Mutating a minibinder against a bacterial DUF1330 protein

The target is a bacterial DUF1330 domain-containing protein.

Target sequence: MPAYIVFMREKTLDPSELETYWEKVKGTLDGHQLKVLAAYGKHLTLEGPAVEGVVIAEFPTFAEASDWYESPAYQQAAQHRHNGAIYRGLIVEGL

Starting binder sequence: SDRKNLIAFLQQIYDFAKENMSRRPSRKAKRLLEKAKRGEFSSSFKKEFKRLEREMVKANPNTKEAFILIMVMFFR

In silico complex, binder last:
Amino acid sequence: MPAYIVFMREKTLDPSELETYWEKVKGTLDGHQLKVLAAYGKHLTLEGPAVEGVVIAEFPTFAEASDWYESPAYQQAAQHRHNGAIYRGLIVEGL
Amino acid sequence: SDRKNLIAFLQQIYDFAKENMSRRPSRKAKRLLEKAKRGEFSSSFKKEFKRLEREMVKANPNTKEAFILIMVMFFR
């Protein structure tokens, strides 16, 4: 069953740290299969607090999504994401 | 498919540029969109895509992550 990572950026704190994250995240994807389903396209917050944008990525399995997120390379890049913005993130299994 | 994702992304970029930016970025987005729909990926396509990114980020910084993700997926 596929799995979906959903990242919602709630508030930018430091744009330069986000730029560092984006540059570093490229290398973390080597050896992983993913498909970007949405990336900061038009959005409308229906309920709850507004967000600045949303990324949705599909992985072949929940384990593959978890492996990428927990990988040392991604976690090093993610420090810049945490410094750069407040996010809400989750992995969800698909049908 | 990767090509369908690229086309959908370029459509979103064109729509944004048409509504919110000058003619030049909008025409660049339209040109790349039409090339992608026709499957025409010349040696200059990647360079033109990167130039479009620089213009779009000036107007909407939130779009930079999307460009990077599409670049990784399609251009490796």

Every structure and every effect on binding described here comes from computational prediction, and none has been measured.

Mutant 1. Checked in silico, the binder mutation Gln12Lys looks like a downgrade, so the starting design remains the current lead. Gln12, in helix 1, only grazes target Gly41. The mutant cannot be placed reliably on the target, and so faint an original contact does not explain the loss.

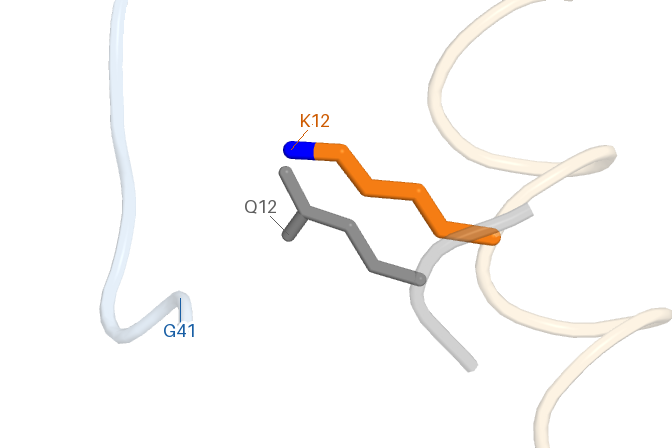
Gln12Lys near target Gly41, with the old side chain in gray, the new one in orange and the target in blue. Only one of the repeated predictions is pictured each time, with dashes for its possible hydrogen bonds; the description keeps to bonds found in a majority of the models.

Mutant 2. Relative to the current lead, Met73Gln is predicted to bind far better, and it is carried forward. In helix 4, methionine rests against target Leu34 and Val36. Glutamine lies against target Leu34 and Lys35 and hydrogen-bonds to the Val36 backbone, suggesting that this strand rewards a polar partner. Elsewhere, binder Asn5 gains contact with target Lys35, binder Asn62 settles against target Tyr40, and binder Lys64 adds a salt bridge to target Glu23.

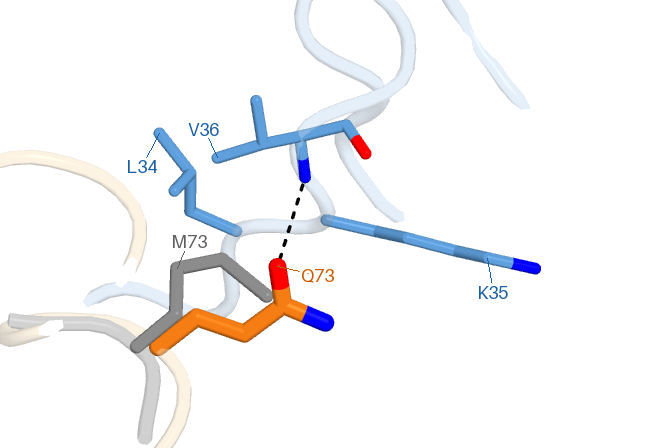
Met73Gln beside target Leu34, Lys35 and Val36.

Mutant 3. Compared with the current lead, the binder carrying Glu65Asp shows a large loss of predicted affinity and is dropped. Glu65, in helix 4, both hydrogen-bonds to and packs against target Trp22 and Tyr40, while the mutant has no dependable binding position. Aspartate keeps the charge but is one carbon shorter, so reach probably matters.

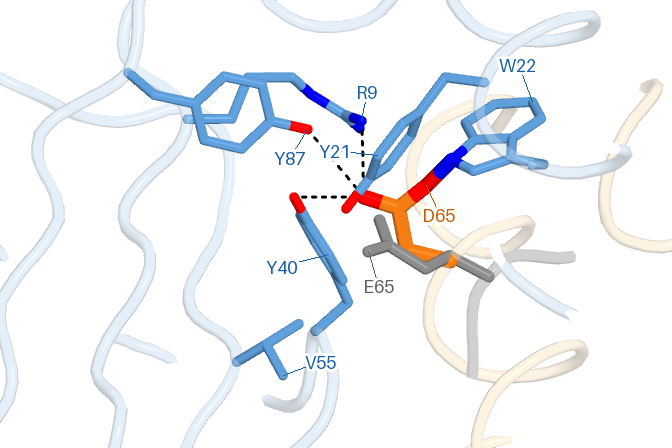
Glu65Asp among target residues including Arg9, Trp22 and Tyr40.

Mutant 4. The Asn5Thr mutant's modelled grip is about as tight as before, and the current lead stays. Asn5, in helix 1, leans on target Lys35 and hydrogen-bonds to the Val36 backbone. Threonine merely brushes these residues, and binder Gln73 loses contact with target Leu34. Since little changes overall, these interactions appear dispensable.

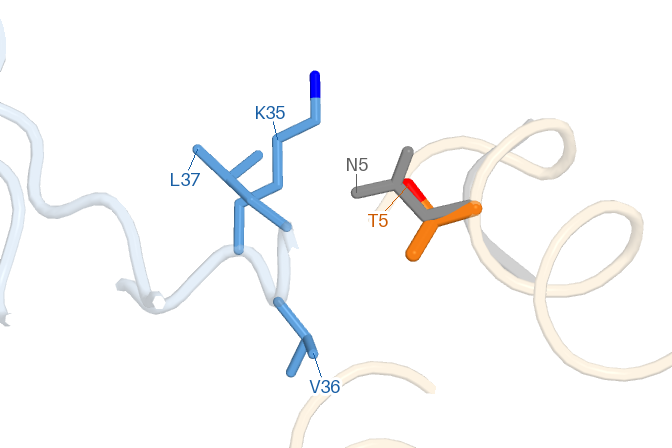
Asn5Thr beside target Lys35, Val36 and Leu37.

Mutant 5. If Glu53Gly, Asn60Lys and Asn62Asp are tested together, they are expected to come out ahead of the current lead, and all three are kept. Position 53, in helix 3, has no lasting target contact before or after. Loop residue 60 had none either, but as lysine it hydrogen-bonds to the backbone of target Tyr40. In helix 4, Asp62 stays against that tyrosine and turns a hydrogen bond with target Arg9 into a salt bridge. Either new interaction could help, but this mutant cannot separate the mutations.

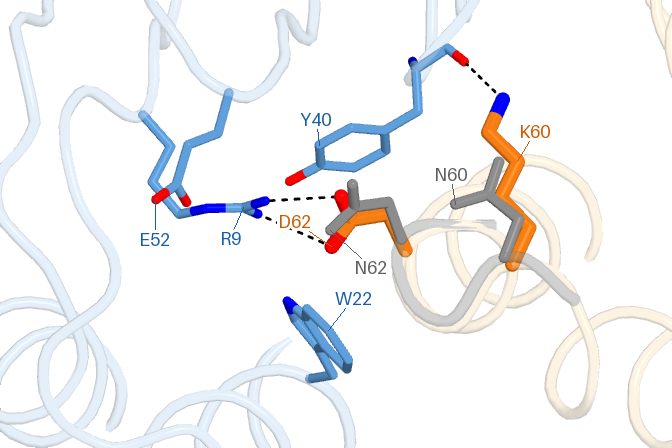
Asn62Asp and Asn60Lys with target Arg9, Trp22, Tyr40 and Glu52.

Mutant 6. Following Asp2Ser, Lys64Pro and Ile70Val, the complex is predicted to be far less stable, and the set is discarded. Loop position 2 makes no steady contact either way. In helix 4, Pro64 still meets target Trp22 but lacks lysine's salt bridges to target Glu19 and Glu23, while the smaller Val70 loses isoleucine's contact with target Val36. Proline may also disturb the helix, though no single mutation can be blamed.

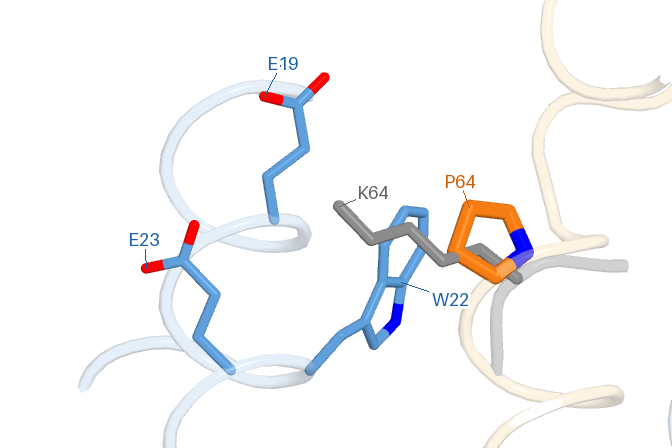
Lys64Pro with target Glu19, Trp22 and Glu23.

Mutant 7. Checked computationally, the combination of Asp62Glu, Lys64Phe and Ile70Leu looks like a large downgrade and is not kept. In the current lead, these helix 4 residues engage target Arg9 and Tyr40 (Asp62), Glu19, Trp22 and Glu23 (Lys64), and Val36 (Ile70). No trustworthy arrangement emerges for the mutant complex, so which interaction fails is unknown.

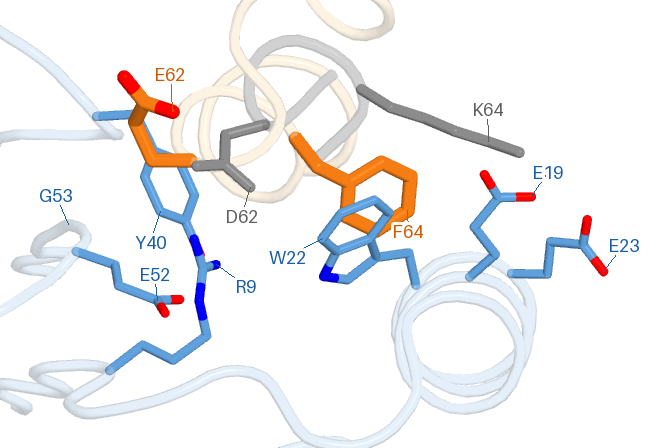
Lys64Phe and Asp62Glu laid onto the earlier design's pose, near target Arg9, Glu19, Trp22, Glu23 and Tyr40.

Mutant 8. Relative to the current lead, Pro61Phe is predicted to bind far worse, so proline stays. Pro61, at the start of helix 4, just skims target Trp22, whereas phenylalanine presses against target Pro15 and Trp22. The added contact does not explain the loss. Proline may help set the local backbone shape.

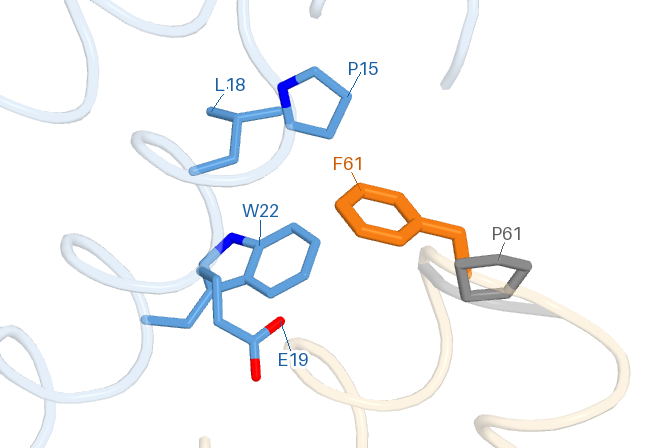
Pro61Phe with target Pro15, Leu18, Glu19 and Trp22.

Mutant 9. Compared with the current lead, the binder carrying Lys64Glu shows a loss of computed affinity and is set aside. Contact with target Trp22 survives, but the salt bridges to target Glu19 and Glu23 give way to a negative charge close to Glu19. Lost attraction and added repulsion at this acidic patch are the likely causes.

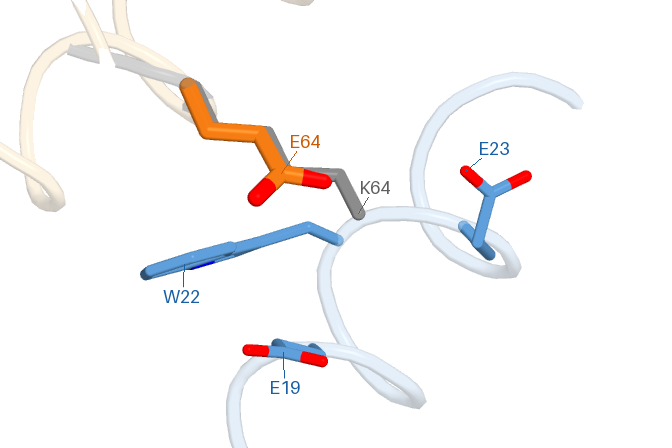
Lys64Glu with target Glu19, Trp22 and Glu23.

Mutant 10. The Arg76Tyr mutant's predicted grip is far looser than before, so arginine is retained. Arg76, the binder's C-terminal residue, hydrogen-bonds to the backbone of target Leu29 and His32, where a helix runs into a loop. Tyrosine makes no persistent contact. Arginine's long, flexible side chain, tipped with hydrogen-bond donors, probably suits the backbone carbonyls there.

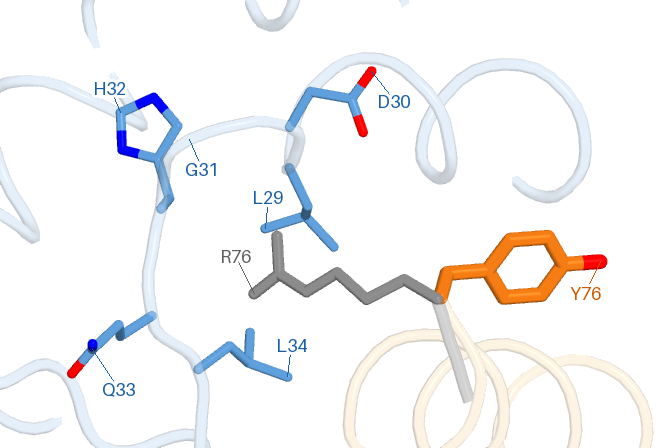
Arg76Tyr beside the target stretch from Leu29 to Leu34.

Mutant 11. If Asp2Tyr is tested, it is expected to fall far behind the current lead, which stays unchanged. Asp2 has no regular target partner. Tyrosine settles onto target Lys35, while binder Asn5 loses its packing there. That exchange is a weak explanation, since mutant 4 gives up the same packing at no evident cost.

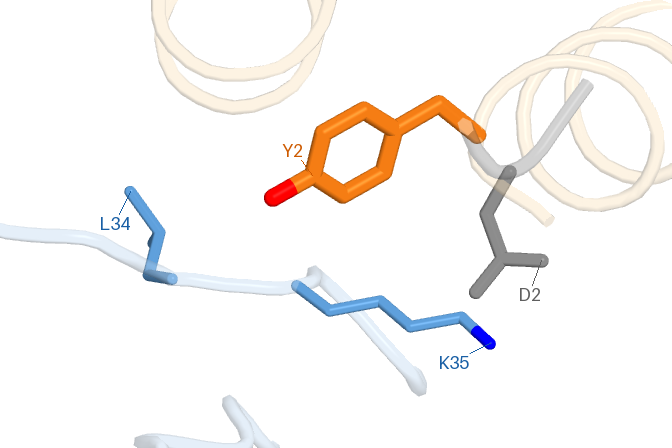
Asp2Tyr with target Leu34 and Lys35.

Mutant 12. Following Leu69Trp, the modelled complex is less stable, and leucine stays. Leu69, in helix 4, sits against target Val55. Tryptophan also reaches target Phe7, Leu34, Val36 and Trp68, and binder Glu65 gains a salt bridge to target Arg9. These extra contacts do not account for the result, though the bulky ring may fit this hydrophobic patch awkwardly.

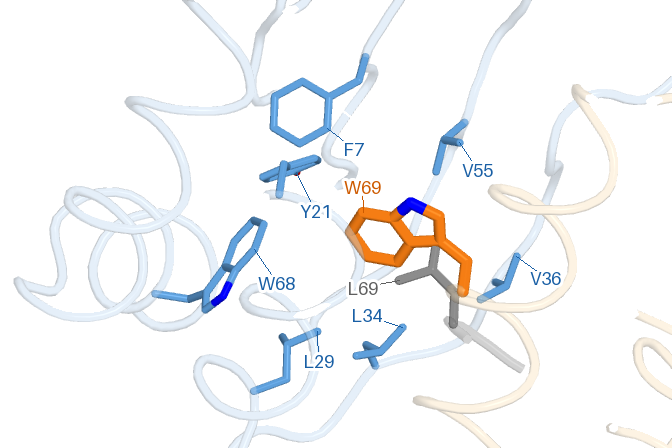
Leu69Trp among target residues including Phe7, Leu34, Val36, Val55 and Trp68.

Mutant 13. Checked in silico, Asp62Tyr, Glu65Tyr and Gln73Tyr together look like a large downgrade, and none is kept. The original residues make polar links to target Arg9 (Asp62), Trp22 and Tyr40 (Glu65), and the Val36 backbone (Gln73). The mutant's placement is too uncertain to read contacts from. Bulky rings probably cannot reproduce that network, but their individual effects are unresolved.

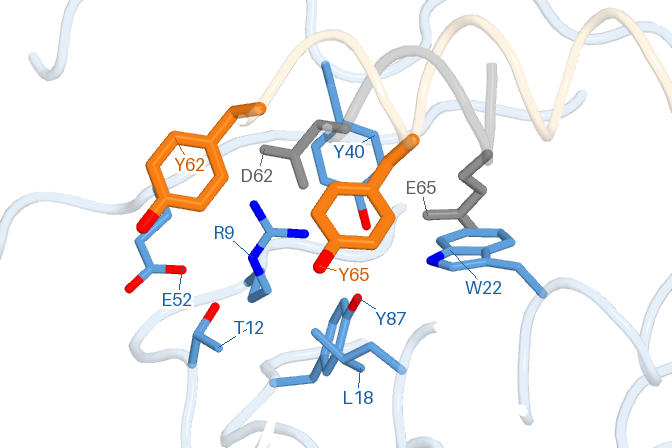
Glu65Tyr and Asp62Tyr among target residues including Arg9, Trp22 and Tyr40.

Mutant 14. Relative to the current lead, Lys64Phe alone is predicted to bind far worse and is dropped. The ring lies against target Trp22 and Glu23, and binder Val72 gains contact with target Leu34, but lysine's salt bridges disappear. Every replacement tried at position 64 removes the positive charge, which suggests that it matters. Charge alone does not explain why phenylalanine fares worse than glutamate.

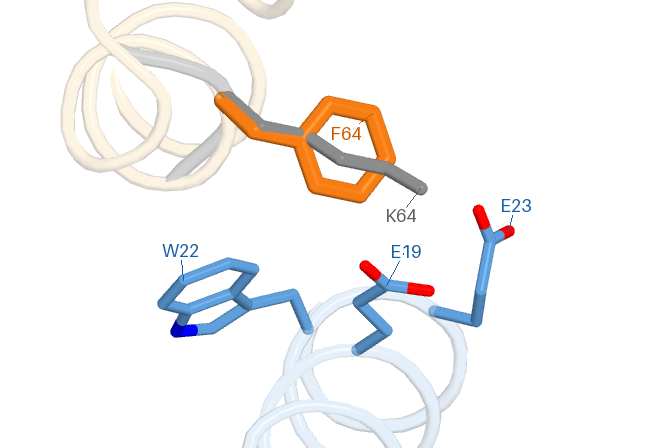
Lys64Phe with target Glu19, Trp22 and Glu23.

Mutant 15. Compared with the current lead, the binder carrying Asp62Ala shows a large loss of predicted affinity, so aspartate remains. Alanine still touches target Tyr40 but cannot form the salt bridge with target Arg9. This points to the charge pair as important, though it does not establish which mutation drives the gain in mutant 5.

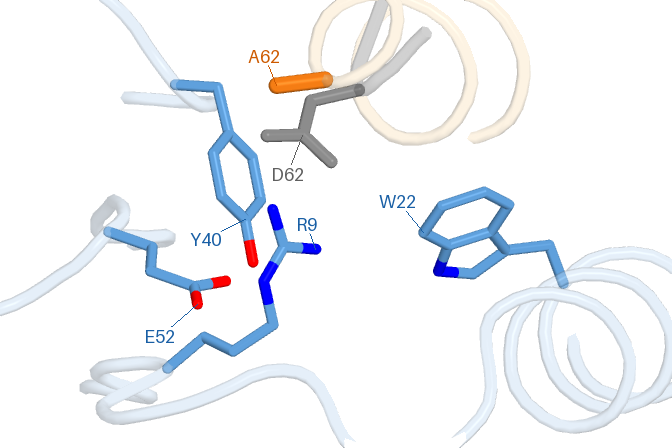
Asp62Ala with target Arg9, Trp22, Tyr40 and Glu52.

Mutant 16. The Thr63Tyr mutant's computed grip is tighter than before, and it becomes the current lead. Thr63, in helix 4, has no sustained target contact, and tyrosine only lightly meets target Ala39 and Tyr40. However, binder Gln12 gains a hydrogen bond to the backbone of target Ala39, so the benefit may be indirect, perhaps through a small shift in how the binder sits.

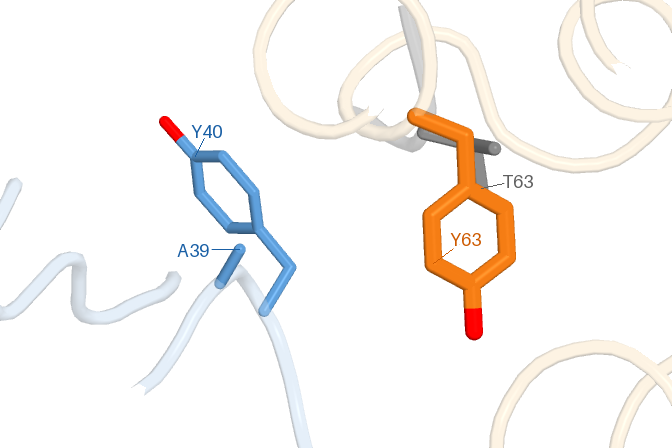
Thr63Tyr beside target Ala39 and Tyr40.

The best design overall is mutant 16, carrying Glu53Gly, Asn60Lys, Asn62Asp, Thr63Tyr and Met73Gln. It is predicted to bind far better than the starting design, with a confidently modelled interface.

Final binder sequence: SDRKNLIAFLQQIYDFAKENMSRRPSRKAKRLLEKAKRGEFSSSFKKEFKRLGREMVKAKPDYKEAFILIMVQFFR

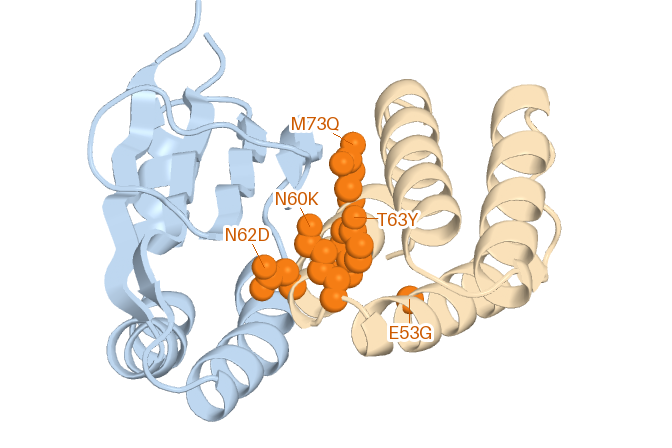
The final complex, with the target in pale blue, the binder in pale orange and the side chains that differ from the start as orange spheres.

Against this target, the predictions favor a binder whose helix 4 presents well-matched polar side chains. They favor aspartate at 62 for target Arg9, lysine at 64 for target Glu19 and Glu23, and glutamate's full reach at 65 for target Trp22 and Tyr40. Hydrogen bonds to the target's backbone recur, with the clearest support for binder Gln73 at target Val36 and binder Arg76 at target Leu29 and His32. Binder Gln12 and Lys60 add others around target Ala39 and Tyr40, where tyrosine is preferred to threonine at binder position 63. Hydrophobic packing comes from binder Ile68, Ile70 and Val72, which between them cover target Trp22, Lys26, Leu29 and Val36, while binder position 5 accepts asparagine or threonine.

The predictions disfavor removing the binder's charges at 62 or 64, shortening Glu65, placing lysine at 12, or introducing the aromatic residues tried at 2, 61, 69 and 76. Added contact alone is a poor guide here, and matching charge, length and hydrogen bonding appears to count for more.